# Mutating a nanobody against an HTH crp-type domain

The target is an HTH crp-type domain-containing protein from Gammaproteobacteria, possibly a single domain of it.

Target sequence: MGNEIAKDQQIHTLLSSYTAEELTASFLLGLSSRYARLSLSPTRFLLPMTRGDIGEYLGLTVETVSRIFTPLQKIGLTSVTNRKIELLDIQNLREIISST

Starting nanobody: QVQLVESGGGSVQAGGSLRLSCAASGNFFGIFNMGWFRQAPGKEREGVAALRLLSDDTYYADSVKGRFTVSLDNAKNTVYLQMNSLKPEDTALYYCAAAKKYRRDDRMYVGDVDYWGQGTQVTVSA

A model of the two together, with the target as the first chain:
Amino acid sequence: MGNEIAKDQQIHTLLSSYTAEELTASFLLGLSSRYARLSLSPTRFLLPMTRGDIGEYLGLTVETVSRIFTPLQKIGLTSVTNRKIELLDIQNLREIISST
Amino acid sequence: QVQLVESGGGSVQAGGSLRLSCAASGNFFGIFNMGWFRQAPGKEREGVAALRLLSDDTYYADSVKGRFTVSLDNAKNTVYLQMNSLKPEDTALYYCAAAKKYRRDDRMYVGDVDYWGQGTQVTVSA
């Protein structure tokens, strides 16, 4: 019991070692790459899911996901209107995930 | 680019308080951290407090923990440094700073700073 709980917590700690902004940036870049492979815009696309769905996918609360999109827009990495997103600065998004 | 203008410096007796303001104007494109540095005469510029724009995480130098608080007012684009229980050793020129380099570390480093304010003097007399 204790060893199994400790291993489980250790695994969860490793999986959660990334910050919310790193997870969100990786998610957006992944979508960008997927759209590029389909010969669609890599920088301008519809988000295929709600903020709650994104949170469930990333292991983040909907509050956390919603909060992160605001400063991402303020610092010029993204622009979001409804479900339409534009990636304004892919290089800086990559800097976020490359720092790990 | 962003321009940073500090205010709120002055002279105060030991044990007193001051609140520094850093009004930021322009665009924040690519800015991941904002914070405060200070430089006493004959010493190197050192980080005092920082906050990450993408999160609520803050950093404080050991010498100011529990006495100083950094905060951001997004509506006014203003970063504050509330300084309580001031000591003569806090006497310095205080600089607002902004950095475009992303780091997972909450700390802000001099070498990463892209934009500096002009500085505001804080003098703490015994």

The site is mostly helical, with adjoining loops, and spans target residues around 17–22, 67–77 and 89–100. Numbering runs sequentially along each chain, without an antibody scheme. All structures and outcomes here are model predictions, untested by experiment.

Each design mutates the current lead, initially the starting nanobody, and is compared with it. Mutations carry forward only when a design takes the lead. Residues are the binder's unless assigned to the target.

## Design 1: Ile31 to Lys, Asp56 to Pro, Arg104 to Gly

Q: Tighter or looser binding after these mutations?

A: Much looser, by prediction, with no reliable pose. Ile31 and Asp56 only graze the target, but Arg104 in CDR3 forms a salt bridge with target Glu22 and rests on target Thr100. Glycine can replace neither contact, a plausible cause.

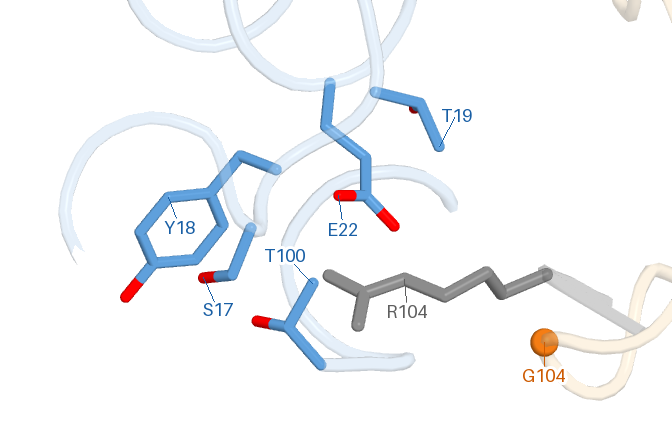
Arg104 to Gly, overlaid on the earlier pose near target Glu22 and Thr100, with the old side chain gray, the new orange and target residues blue. Dashes in these pictures mark polar contacts in a single prediction; a bond that most other predictions lack is treated as absent in the text.

## Design 2: Arg52 to Pro, Tyr102 to Trp

Q: True or false: this pair strengthens binding.

A: False; predicted binding is far weaker and the pose uncertain. Arg52 pairs with target Glu21, while Tyr102 hydrogen-bonds to it and lies against target Ile96 and Ser99. Proline may distort CDR2, and tryptophan may be too bulky.

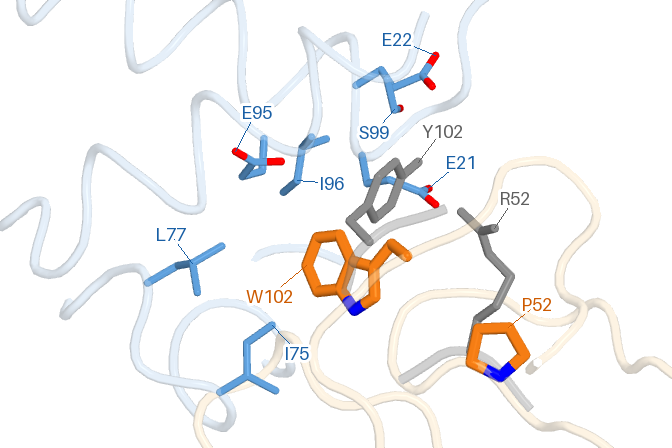
Tyr102 to Trp and Arg52 to Pro, overlaid on the earlier pose near target Glu21 and Ile96.

## Design 3: Phe28 to Tyr, Phe32 to Asn

Q: How is binding expected to compare with the current lead?

A: Likely much impaired, with no dependable placement. In CDR1, Phe28 leans on target Lys74, and Phe32 nestles among target Ile75, Leu77, Asn92 and Ile96. Small, polar asparagine probably suits that largely hydrophobic patch poorly.

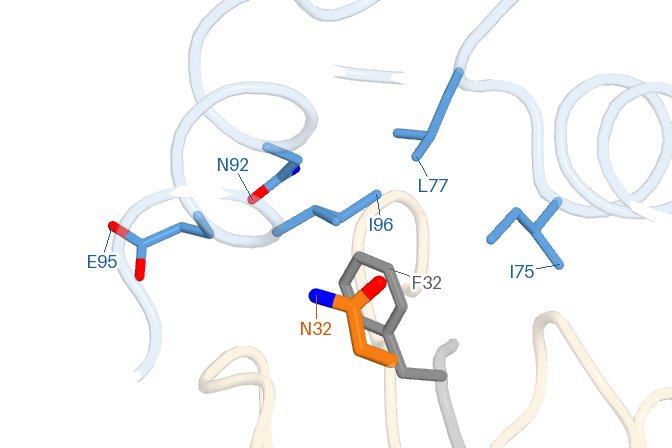
Phe32 to Asn beside target Ile75, Leu77 and Ile96.

## Design 4: Phe28 to Ser, Lys101 to Pro

Q: Would you expect these mutations to loosen the binder's hold?

A: Yes, the modelled hold loosens greatly, leaving the pose unresolved. Serine removes the ring lying on target Lys74. Lys101 has no lasting target contact, but proline there might bend CDR3 and displace Tyr102.

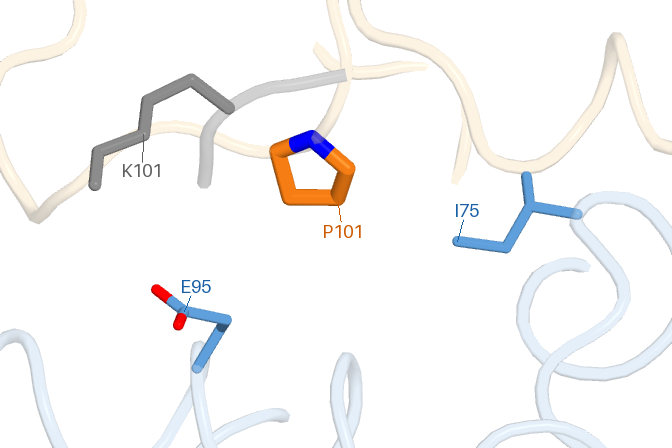
Lys101 to Pro, overlaid on the earlier pose near target Ile75 and Glu95.

## Design 5: Arg52 to Lys, Leu53 to Ile

Q: Tighter or looser after this pair?

A: Tighter, by prediction, making this the current lead. Ile53 touches target Ile75 as leucine did. Lys52 does not maintain the salt bridge to target Glu21, while Arg104 gains a hydrogen bond to the backbone of target Ser17. That trade does not clearly explain the gain.

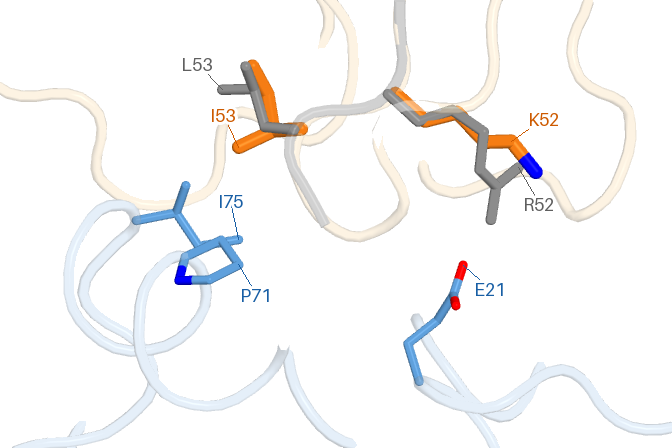
Leu53 to Ile and Arg52 to Lys beside target Glu21 and Ile75.

## Design 6: Ile53 to Leu, Arg104 to Asn

Q: True or false: these mutations strengthen binding.

A: False; computed binding drops sharply, without a trustworthy pose. Leu53 already contacts target Ile75 in the starting nanobody, so suspicion falls on Asn104. It lacks arginine's charge for target Glu22 and probably its reach to target Ser17.

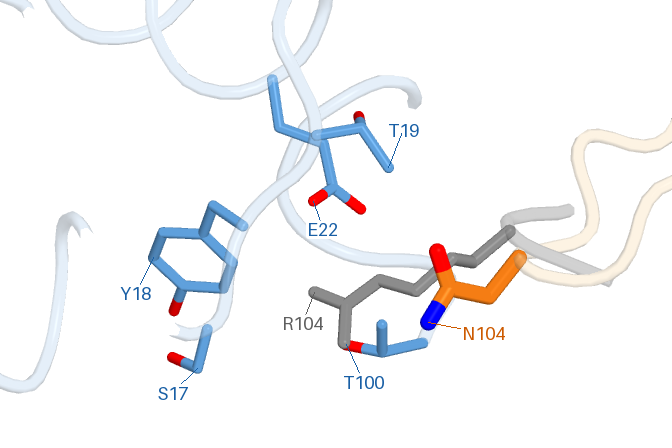
Arg104 to Asn beside target Ser17 and Glu22.

## Design 7: Ile31 to Met, Ile53 to Val, Tyr102 to Phe

Q: What binding outcome is expected against the current lead?

A: Likely far worse, and no clear pose emerges. Phenylalanine lacks the hydroxyl that lets Tyr102 hydrogen-bond to target Glu21 and Glu22. That may matter most, though both isoleucines also border target Ile75.

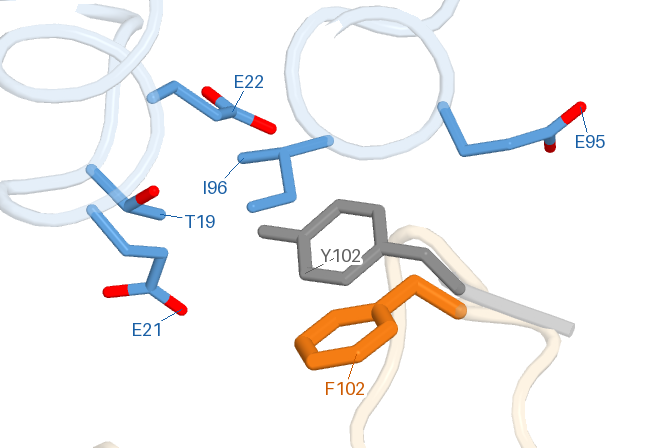
Tyr102 to Phe, overlaid on the earlier pose near target Glu21 and Glu22.

## Design 8: Leu54 to Ile, Tyr102 to Phe

Q: Would you expect this pair to loosen the hold?

A: Yes, greatly in the prediction, with the placement in doubt. Leu54 in CDR2 fits among target Glu21, Pro71, Leu72 and Ile75. Isoleucine branches nearer the backbone and may fit badly, but losing the Tyr102 hydroxyl could suffice.

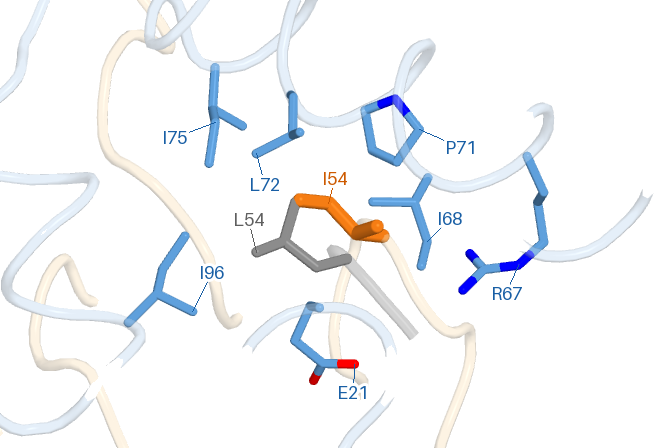
Leu54 to Ile, overlaid on the earlier pose near target Pro71, Leu72 and Ile75.

## Design 9: Phe29 to Glu, Phe32 to Tyr

Q: Tighter or looser after these mutations?

A: Far looser in the model, which finds no convincing pose. Glutamate puts a charge where Phe29 covers target Ile75 and Gly76. Tyr32 brings a hydroxyl to the greasy patch around target Leu77. Either could be costly.

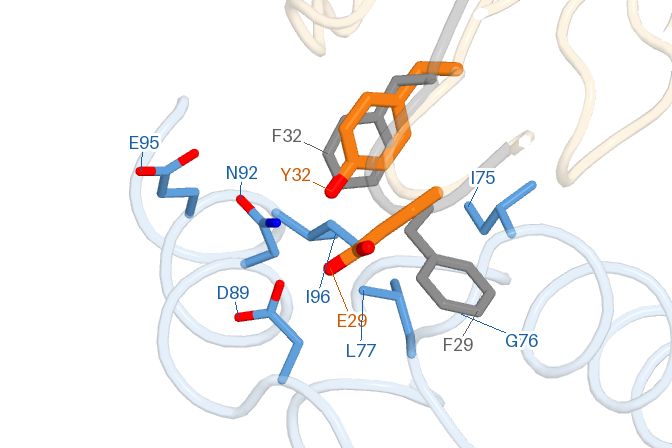
Phe32 to Tyr and Phe29 to Glu beside target Ile75, Gly76 and Leu77.

## Design 10: Phe29 to His, Ala99 to Ser, Val110 to Leu

Q: True or false: this trio strengthens binding.

A: True, predicted binding improves, and this becomes the current lead. His29 stays against target Gly76 and adds a hydrogen bond to target Asp89, although it gives up target Ile75 and Phe28 slips from target Lys74. The new bond is a plausible contributor, but Ser99 and Leu110, without steady target contacts, could help indirectly.

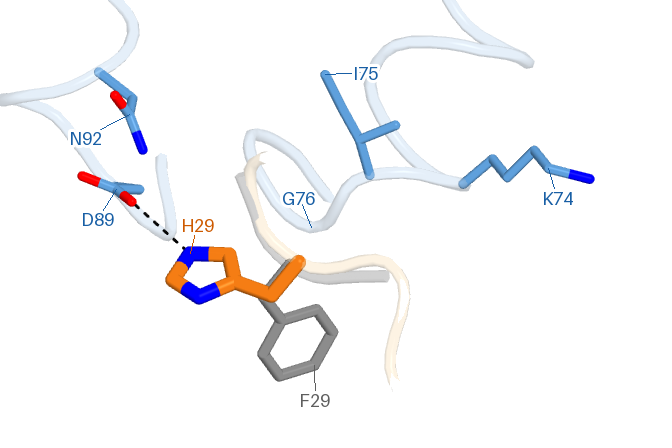
Phe29 to His beside target Gly76 and Asp89.

## Design 11: Phe28 to Tyr, Gly30 to Phe, Ile31 to Tyr

Q: How should this design bind relative to the current lead?

A: Likely much worse, with no settled pose. Phe28 and Ile31 only brush the target, whereas Gly30 makes a backbone-to-backbone hydrogen bond with target Ile75. So close an approach may leave no room for a ring.

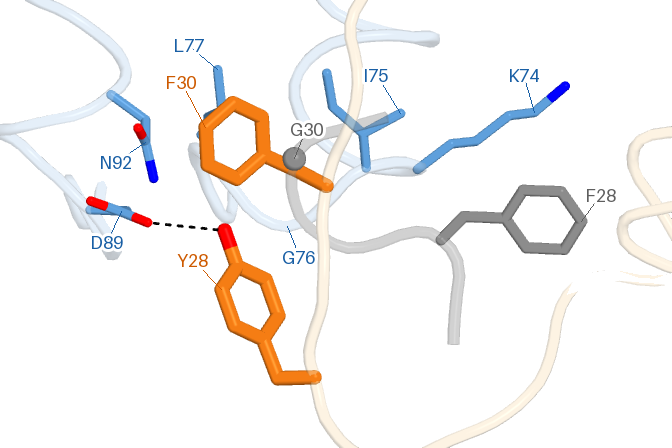
Gly30 to Phe and Phe28 to Tyr beside target Lys74, Ile75 and Gly76.

## Design 12: Phe28 to Met, Met108 to Leu

Q: Would you expect these mutations to loosen the hold?

A: No, the predicted hold is essentially unchanged, and the current lead stays. Met28 skims target Lys74 and Ile75 as phenylalanine did, and position 108 makes no steady contact. New contacts, from the Asn74 backbone to target Lys74 and from Arg104 to target Thr100, bring no evident benefit.

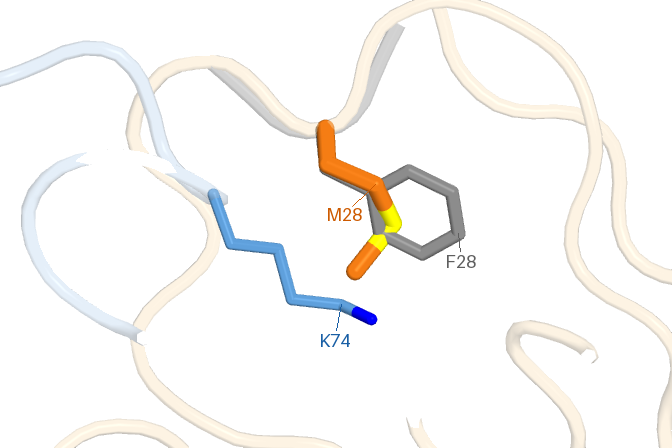
Phe28 to Met beside target Lys74.

## Design 13: Leu54 to Trp, Arg104 to Lys

Q: Tighter or looser with this pair?

A: Much looser, as computed, and the pose is unreliable. Tryptophan may overfill Leu54's space by target Pro71 and Leu72. Lysine keeps Arg104's charge but lacks its flat, hydrogen-bond-rich tip, perhaps needed to engage target Ser17 and Glu22 together.

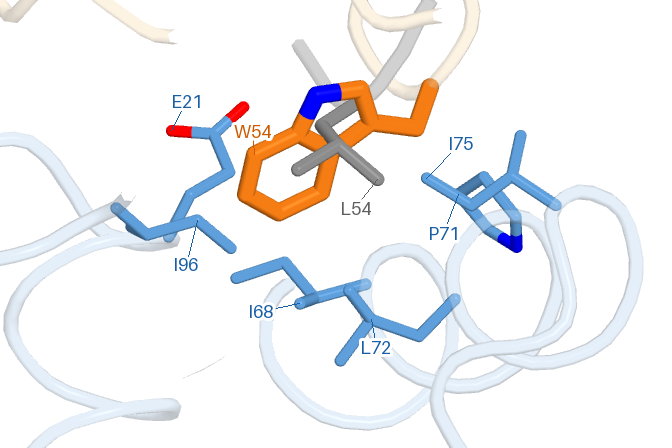
Leu54 to Trp beside target Pro71, Leu72 and Ile75.

## Design 14: Ile31 to Phe, Phe32 to Leu

Q: True or false: these substitutions strengthen binding.

A: False; predicted binding is far weaker. Phe31 stays peripheral, while Leu32 loses target Leu77 and Asn92 and merely grazes target Ile75 and Ile96. Leu54 also loses target Ile75, and Tyr102 its bond to target Glu22. New hydrogen bonds from Ser55 and Asn74 apparently cannot compensate, suggesting that position 32 needs size as well as hydrophobicity.

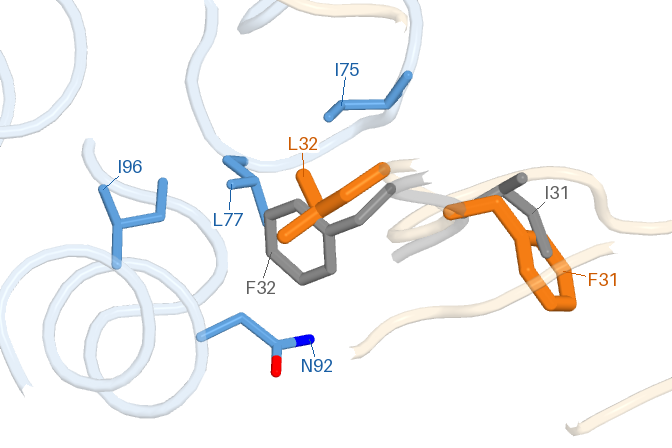
Phe32 to Leu and Ile31 to Phe beside target Ile75, Leu77 and Ile96.

## Design 15: Leu54 to Gly, Tyr102 to Asn

Q: What is the expected outcome relative to the current lead?

A: Binding is likely severely impaired, with no credible pose. Glycine removes the side chain lying on target Leu72 and Ile75, and asparagine removes the ring covering target Ile96. Both probably leave gaps.

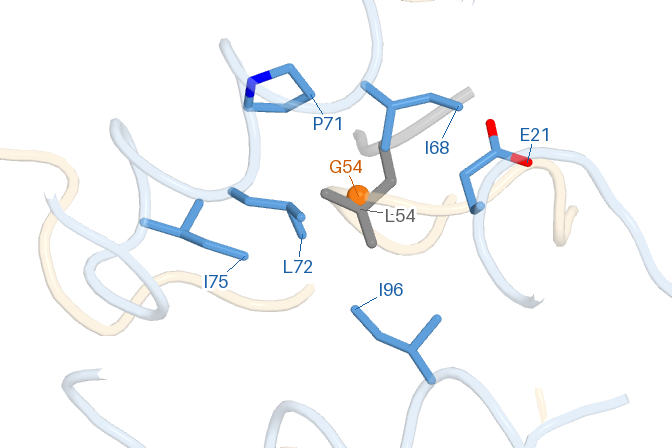
Leu54 to Gly beside target Pro71, Leu72 and Ile75.

## Design 16: Leu54 to Glu, Arg104 to Ile

Q: Would you expect this pair to loosen the binder's hold?

A: Yes, the modelled hold loosens drastically and the pose becomes doubtful. Glu54 brings a negative charge to a hydrophobic spot beside target Glu21, inviting repulsion. Ile104 cannot form arginine's salt bridge with target Glu22.

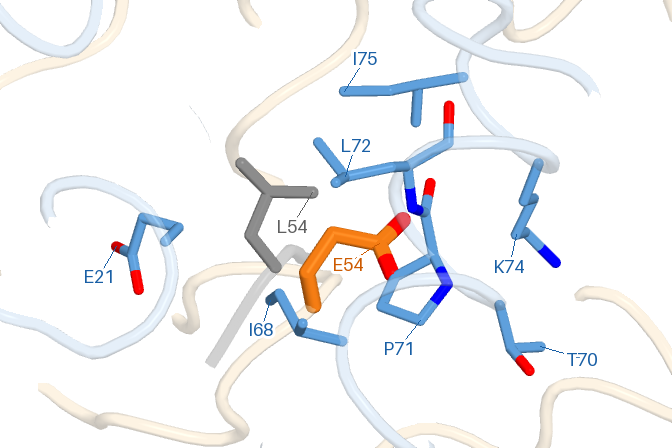
Leu54 to Glu, overlaid on the earlier pose near target Glu21, Leu72 and Ile75.

## Design 17: Asn33 to Thr, Asp106 to Gly

Q: Tighter or looser following these mutations?

A: Tighter, by prediction, so this takes the lead. Neither position steadily contacts the target before or after, though Arg104 now rests on target Thr19. The loops may settle differently, but the contacts alone do not explain the gain.

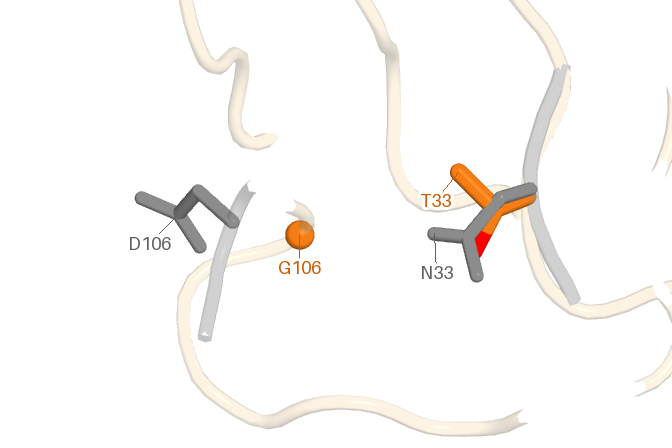
Asn33 to Thr and Asp106 to Gly, with no target residue close enough to be drawn.

## What this target wants from a binder

Design 17 is the best overall, with a confidently modelled interface and far better predicted binding than the start. It carries Phe29 to His, Asn33 to Thr, Arg52 to Lys, Leu53 to Ile, Ala99 to Ser, Asp106 to Gly and Val110 to Leu.

Final sequence: QVQLVESGGGSVQAGGSLRLSCAASGNFHGIFTMGWFRQAPGKEREGVAALKILSDDTYYADSVKGRFTVSLDNAKNTVYLQMNSLKPEDTALYYCAASKKYRRDGRMYLGDVDYWGQGTQVTVSA

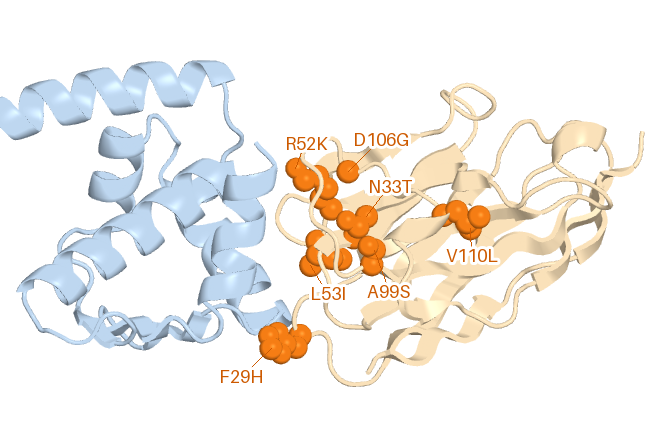
The final complex, target pale blue and binder pale orange, with side chains that differ from the start as orange spheres.

No mutation is tested alone, so individual roles are inferred. The predictions favor Phe32 and Leu54 on the hydrophobic surface around target Leu72, Ile75, Leu77 and Ile96. At its edge, they favor Gly30 for a close backbone bond to target Ile75, and His29 for a hydrogen bond to target Asp89.

Target Glu21 and Glu22 appear to want hydrogen-bond donors and positive charge. Tyr102 bonds to both, Arg104 pairs with Glu22, and Lys52 pairs with Glu21 in the final model.

The predictions disfavor replacing Phe32, Leu54, Tyr102 or Arg104: every design that does so fares far worse, even with similar side chains. Bulk at 30, acids at 29 or 54, and prolines in CDR2 or CDR3 also look risky. The predicted gains come from leaving those four anchors intact and adjusting the residues around them.